Mutating a helical minibinder against a DUF309 protein

Our target is a DUF309 domain-containing protein from unclassified Bacillota: MTRQGGLAMRGQYPPEYLEFIRLFNEGRYAESHEALMEAWSRDHSNRFYKALIQMAGALEHWEAASYYWSENLFRGARELLEPYRPHHAGLDIDSLVRLLETCADVAQAKRKDREGHYKLPPLVLKLD

Our starting binder has two helices and 85 residues: MKVTLKMLERIEKKLKKMKKAIDEVAAILEELEAKEEKEEKNDGRRKRIKELDKILDKLFNKYMELEDNYWIYKSEYKRLVKKLQ

Predicted starting complex, target first:
Amino acid sequence: MTRQGGLAMRGQYPPEYLEFIRLFNEGRYAESHEALMEAWSRDHSNRFYKALIQMAGALEHWEAASYYWSENLFRGARELLEPYRPHHAGLDIDSLVRLLETCADVAQAKRKDREGHYKLPPLVLKLD
Amino acid sequence: MKVTLKMLERIEKKLKKMKKAIDEVAAILEELEAKEEKEEKNDGRRKRIKELDKILDKLFNKYMELEDNYWIYKSEYKRLVKKLQ
């Protein structure tokens, strides 16, 4: 049997988590959000899934030019991820927290200067 | 009292009203912040910005709490309906 470390570890993650990662990385934020909502509804104490749901929501709002919501959802997601540092569920949480802080700051800048050109940094989730 | 469809509909209606209020206050805040950036600093305007920011923070947190509860109740409702089948 041919095995690669990444594939073996991914076989251990819940299907809804893998689906979230795929959809999110494809920029399909509304679908990624929905993929985790069902799983989160089965375990409302899952703060990790809650954080990912908020992150996807922040990007949905960014695309809709809803920058107040985008900023606050990015900051909320960042706060929810704090207990999961430095690494959780195959993700580098230290890096993700820094990216979310930057995204929140960019959304704030855009909110305060709507005529300015602002771009979010690439937000790509890389499983180990 | 058990979770009902009417209860879920009432919570959805409240969430929509709260989101509308947040959007309206946020639009006011955004206009004031834009003026503060383009014009001379104004102490009255800065105080108003701080007041609106505080109001929005409270509304946003209450919205998020109610939305979380909505999904918890919706999940319970789905489980109850499934058990009756």
């Amino acid at each position: 049997m041919t095995r690669q470390g990444g594939l073996a570890m991914r076989g251990q993650y819940p299907p809804e988590y893998l689906e979230f990662i795929r959809l999110f990385n494809e920029g399909r934020y509304a679908e990624s959000h929905e993929a985790l909502m069902e799983a989160w509804s089965r375990d409302h104490s899952n703060r990790f899934y809650k954080a990912l749901i908020q992150m996807a929501g922040a990007l949905e709002h960014w695309e809709a030019a809803s920058y107040y919501w985008s900023e606050n959802l990015f900051r909320g997601a960042r706060e929810l991820l704090e207990p999961y540092r430095p690494h959780h569920a195959g993700l580098d949480i230290d890096s993700l927290v820094r990216l979310l802080e930057t995204c929140a700051d960019v959304a704030q800048a855009k909110r305060k200067d709507r005529e300015g050109h602002y771009k979010l940094p690439p937000l790509v989730l890389k499983l180990d | 009292m058990k979770v009902t469809l009417k209860m879920l509909e009432r919570i959805e209606k409240k969430l929509k009203k709260m989101k509308k209020a947040i959007d309206e206050v946020a639009a006011i805040l955004e206009e004031l912040e834009a003026k503060e950036e383009k014009e001379e600093k104004n102490d009255g305007r800065r105080k108003r910005i701080k007041e609106l920011d505080k109001i929005l923070d409270k509304l946003f947190n209450k919205y998020m709490e109610l939305e979380d509860n909505y999904w918890i109740y919706k999940s319970e409702y789905k489980r109850l309906v499934k058990k009756l089948q």

The site is mostly helical. The binder's first helix meets the target's Y68 and W69 and the basic residues R111, K112 and R114. Its second runs from that aromatic pair past L73, Q54 and K50 to M37, W40, S41 and H44. Every structure and binding change here is computed, and none is measured.

We begin with F60V. The binder's F60 rests against the target's W69, N72 and L73. If the binder takes this mutation, the complex is predicted to form less readily. Valine touches Y68 and W69 but loses N72 and L73, probably because it lacks the ring's reach.

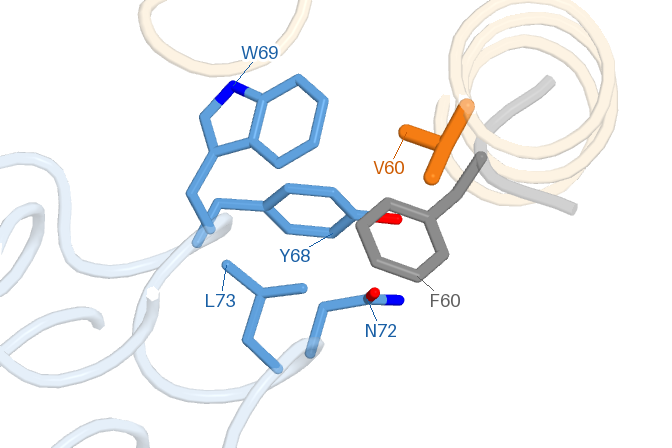
F60V beside the target's Y68, W69, N72 and L73, with the old side chain gray, the new one orange and target residues blue. In every panel, a dashed line is a polar contact in that particular model; the text counts only contacts that most of the models share.

Next is I55K+F60V+S75R. Besides replacing F60, it changes I55, which has no stable contact, and S75, which touches the target's S41. The combination weakens predicted binding. K55 stays unengaged, V60 keeps only W69, and R75 pairs with the target's E38 while nearing the positive R42. F60V alone could explain the decline.

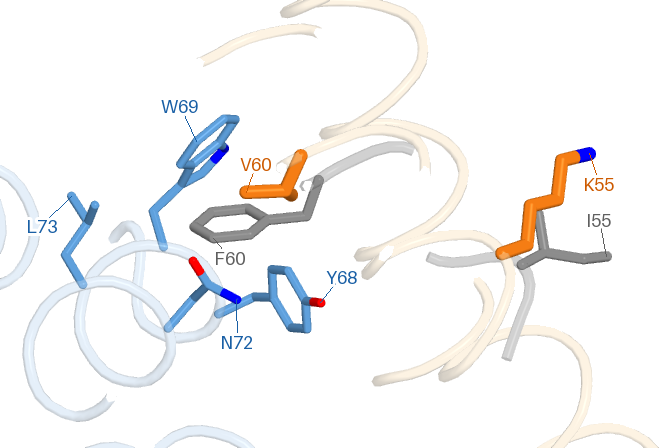
F60V and I55K, with the target's Y68, W69, N72 and L73.

M64P replaces a methionine lying against the target's Q54 and L73. With this change, predicted affinity falls sharply. Proline makes no lasting contact, the binder shifts, and its F60 loses L73. Proline cannot donate a backbone hydrogen bond, so helix distortion may compound the lost packing.

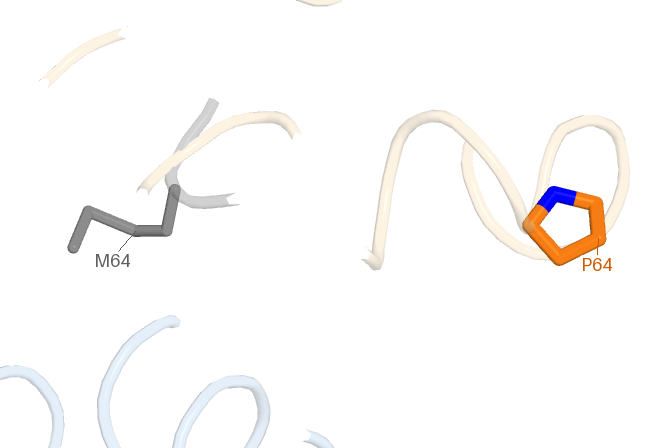
M64P, with the old binder laid onto the new pose and no target residue near enough to draw.

Now consider K19I+E33Q+M64F. K19 leans on the target's W69, E33 forms a salt bridge with R111 and touches K112, and M64 meets Q54 and L73. Under these mutations, the modelled interface becomes weaker. I19 keeps W69, Q33 hydrogen-bonds to Y68 instead, and F64 trades Q54 for W69. The lost bridge is one suspect, but the effects are inseparable.

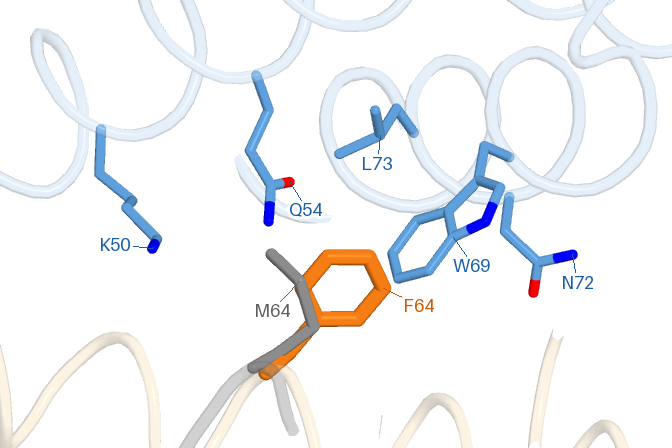
M64F among the target's K50, Q54, W69, N72 and L73.

L80Q changes a second-helix leucine with no persistent target contact. If the binder carries it, the complex is expected to form about as readily. Glutamine also stays out of the interface, which presumably explains the indifference. The starting binder remains the current lead.

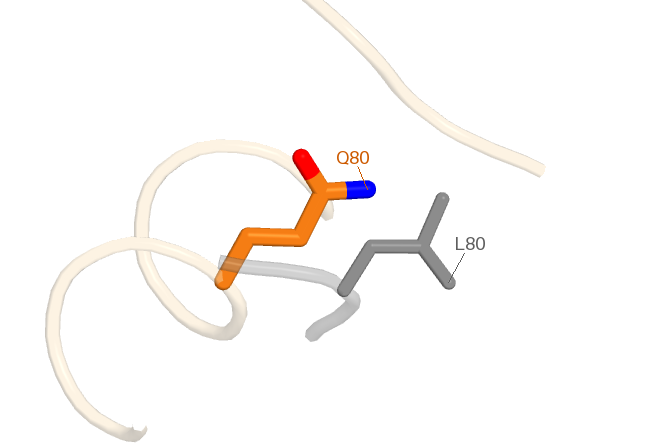
L80Q, with no target residue close enough to draw.

In I22T+A26V+S75R, the outgoing I22 touches the target's Y68 and W69, A26 touches Y68, and S75 touches S41. Together, the mutations strengthen predicted binding. T22 keeps only W69, V26 offers Y68 a larger nonpolar surface, and R75 lies against S41 and R42 despite the like charge. Better packing may help, though no single mutation can take the credit. All three carry forward in the current lead.

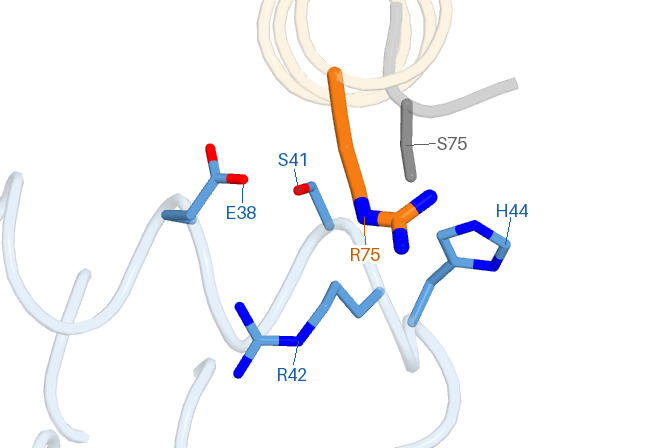
S75R near the target's E38, S41, R42 and H44.

E33K reverses the charge of the glutamate paired with the target's R111. With the binder so modified, its computed affinity falls. Lysine now sits near that arginine, so attraction has probably become repulsion.

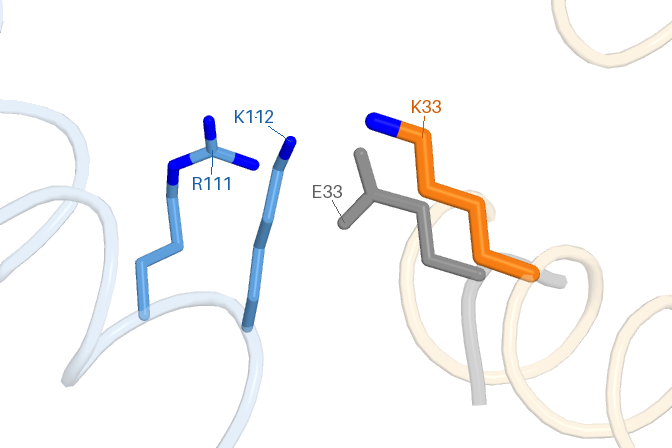
E33K beside the target's R111 and K112.

L56I swaps a leucine resting on the target's Y68 for its isomer. Under this mutation, the predicted interface becomes much weaker. Isoleucine still touches Y68, so the contacts do not explain the drop. Branching next to the backbone may fit this helix less well.

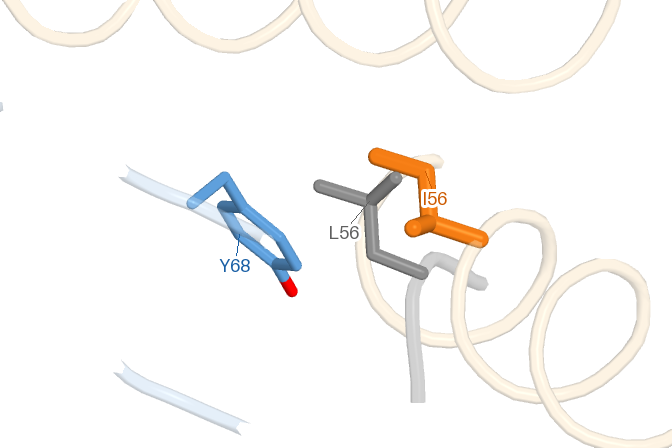
L56I beside the target's Y68.

E30K replaces a first-helix glutamate lying against the target's R111. If we make this change, the complex is predicted to form less readily. Lysine leaves R111 and sits near R114, another positive charge. This basic patch seems to prefer acidic partners.

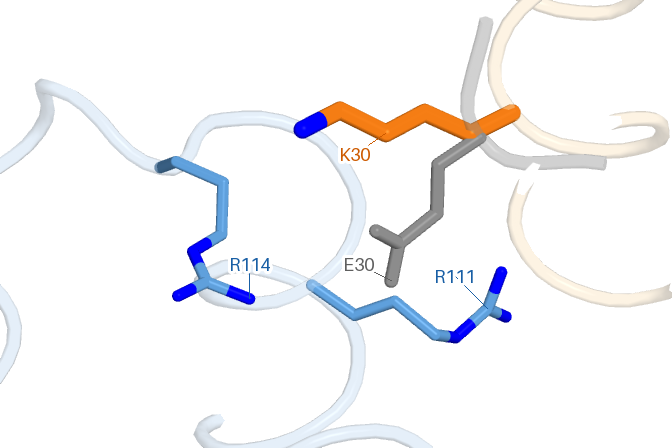
E30K with the target's R111 and R114.

Then comes E33Q+D68L+R75L. The binder's E33 bridges to R111, its D68 touches W40 and bridges to K50, and its R75 meets S41 and R42. This set weakens modelled binding. Q33 retains a hydrogen bond to R111, L68 contacts M37 and W40, and L75 contacts M37 and E38. The lost salt bridges plausibly outweigh the new packing, leaving leucine's own effect at 75 unknown.

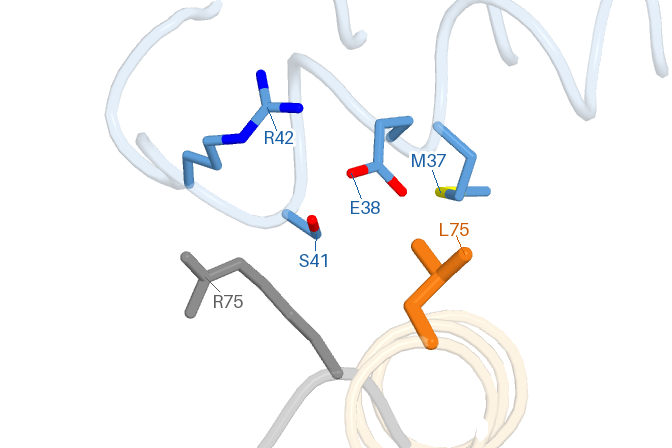
R75L among the target's M37, E38, S41 and R42.

D57S+M64A+R75K alters D57, which only grazes the target's Y68, along with M64 on Q54 and L73, and R75 on S41 and R42. Predicted affinity falls steeply. K75 gains a salt bridge to E38, but neither S57 nor A64 holds a contact. Removing the methionine's packing is a likely contributor, though it is not isolated here.

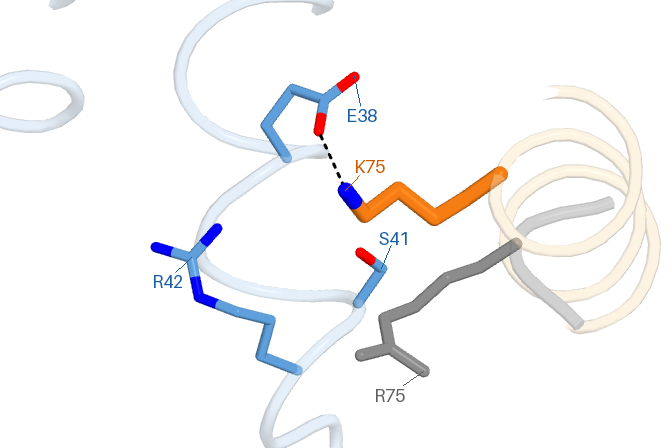
R75K with the target's E38, S41 and R42.

Y63K replaces a tyrosine that sits against the target's W69. Under this mutation, the interface is expected to become far weaker. Lysine finds no partner, the binder's K19 and D23 lose W69 too, and its F60 loses N72. The tyrosine appears to organize a whole cluster around that tryptophan.

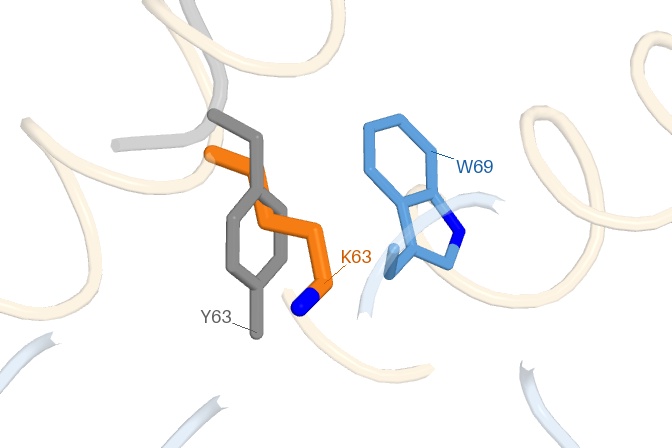
Y63K beside the target's W69.

V26F+D68Y+I72Y introduces aromatic rings. Beforehand, V26 touches the target's Y68, the binder's D68 meets W40 and K50, and I72 meets W40 and H44. If all three change, the modelled complex forms much less readily. F26 adds R111, which E30 loses. The binder's new Y68 spreads over M37, W40, K50 and I53 without a salt bridge, and its Y72 touches only S41. Crowding and the lost charge pair may both matter.

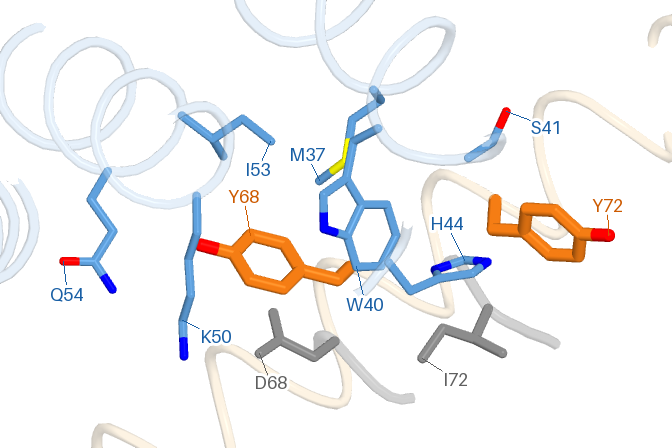
D68Y and I72Y with the target's M37, W40, S41, H44, K50, I53 and Q54.

E33D keeps the charge of the glutamate bridging to the target's R111 but shortens it by one carbon. This greatly weakens predicted binding. Aspartate holds no target contact, suggesting that reach matters as well as charge. Why it costs more than lysine is unclear.

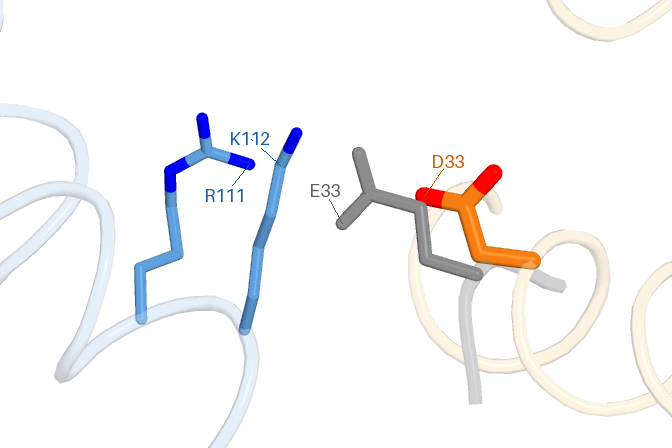
E33D near the target's R111 and K112.

D68Q neutralizes the binder aspartate that touches W40 and pairs with K50. Through this change, computed affinity falls. Glutamine keeps W40 but loses the salt bridge. That points to the charge, consistent with the designs carrying leucine or tyrosine here.

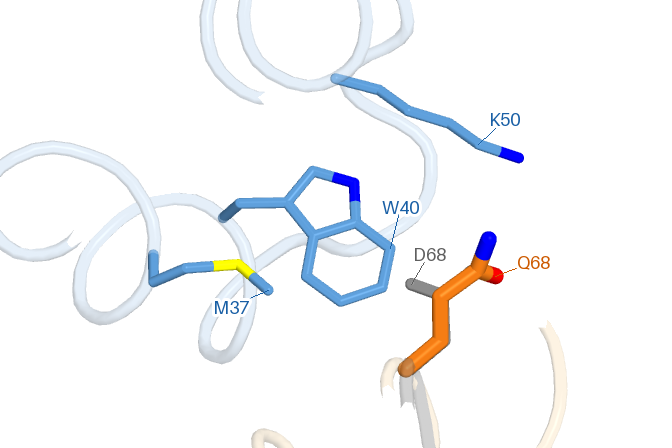
D68Q with the target's M37, W40 and K50.

R75M replaces the arginine lying against the target's S41 and R42. Under this mutation, the predicted interface becomes stronger. Methionine settles across E34, M37, E38 and S41. The binder's W71 gains H33, and its K78 and R79 form salt bridges with E34 and E38. A flexible, neutral chain probably fits this surface while relieving repulsion from R42. This design becomes the current lead.

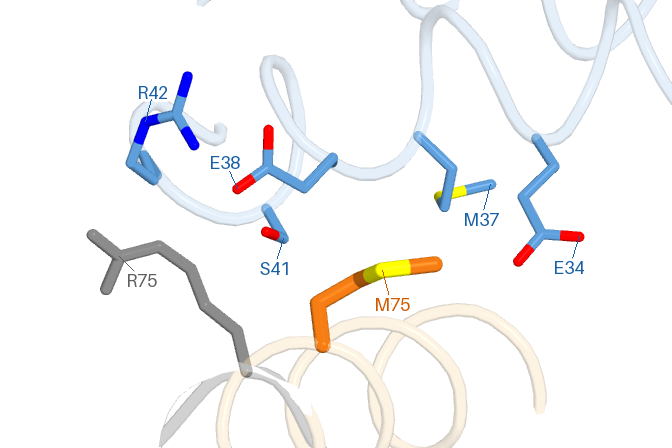
R75M among the target's E34, M37, E38, S41 and R42.

The best design overall is therefore I22T+A26V+S75M relative to the start, with a confidently modelled interface and better predicted binding: MKVTLKMLERIEKKLKKMKKATDEVVAILEELEAKEEKEEKNDGRRKRIKELDKILDKLFNKYMELEDNYWIYKMEYKRLVKKLQ

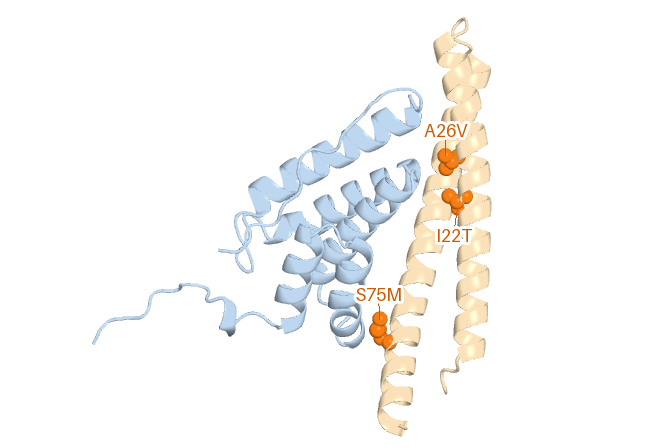
The final complex, with the target pale blue, the binder pale orange and side chains that differ from the start as orange spheres.

So what does this target want? Around its Y68, W69 and L73, the predictions favor nonpolar packing from the binder's L56, F60, Y63 and M64, with T22 and V26 supported only as part of a combination. They favor acidic binder residues opposite its positive charges: E30 by R111 and R114, a full-length glutamate at 33 for R111, and D68 for K50. Farther along, they favor methionine at 75 against M37 and its neighbors, with K78 and R79 facing the target's E34 and E38.

The predictions argue against lysine at 30, 33 or 63, shortening 33 or 60, neutralizing 68, proline at 64 and isoleucine at 56. Adding rings at 26, 68 and 72 together also fares poorly in the models. At this site, they reward side chains that match in shape, reach and charge.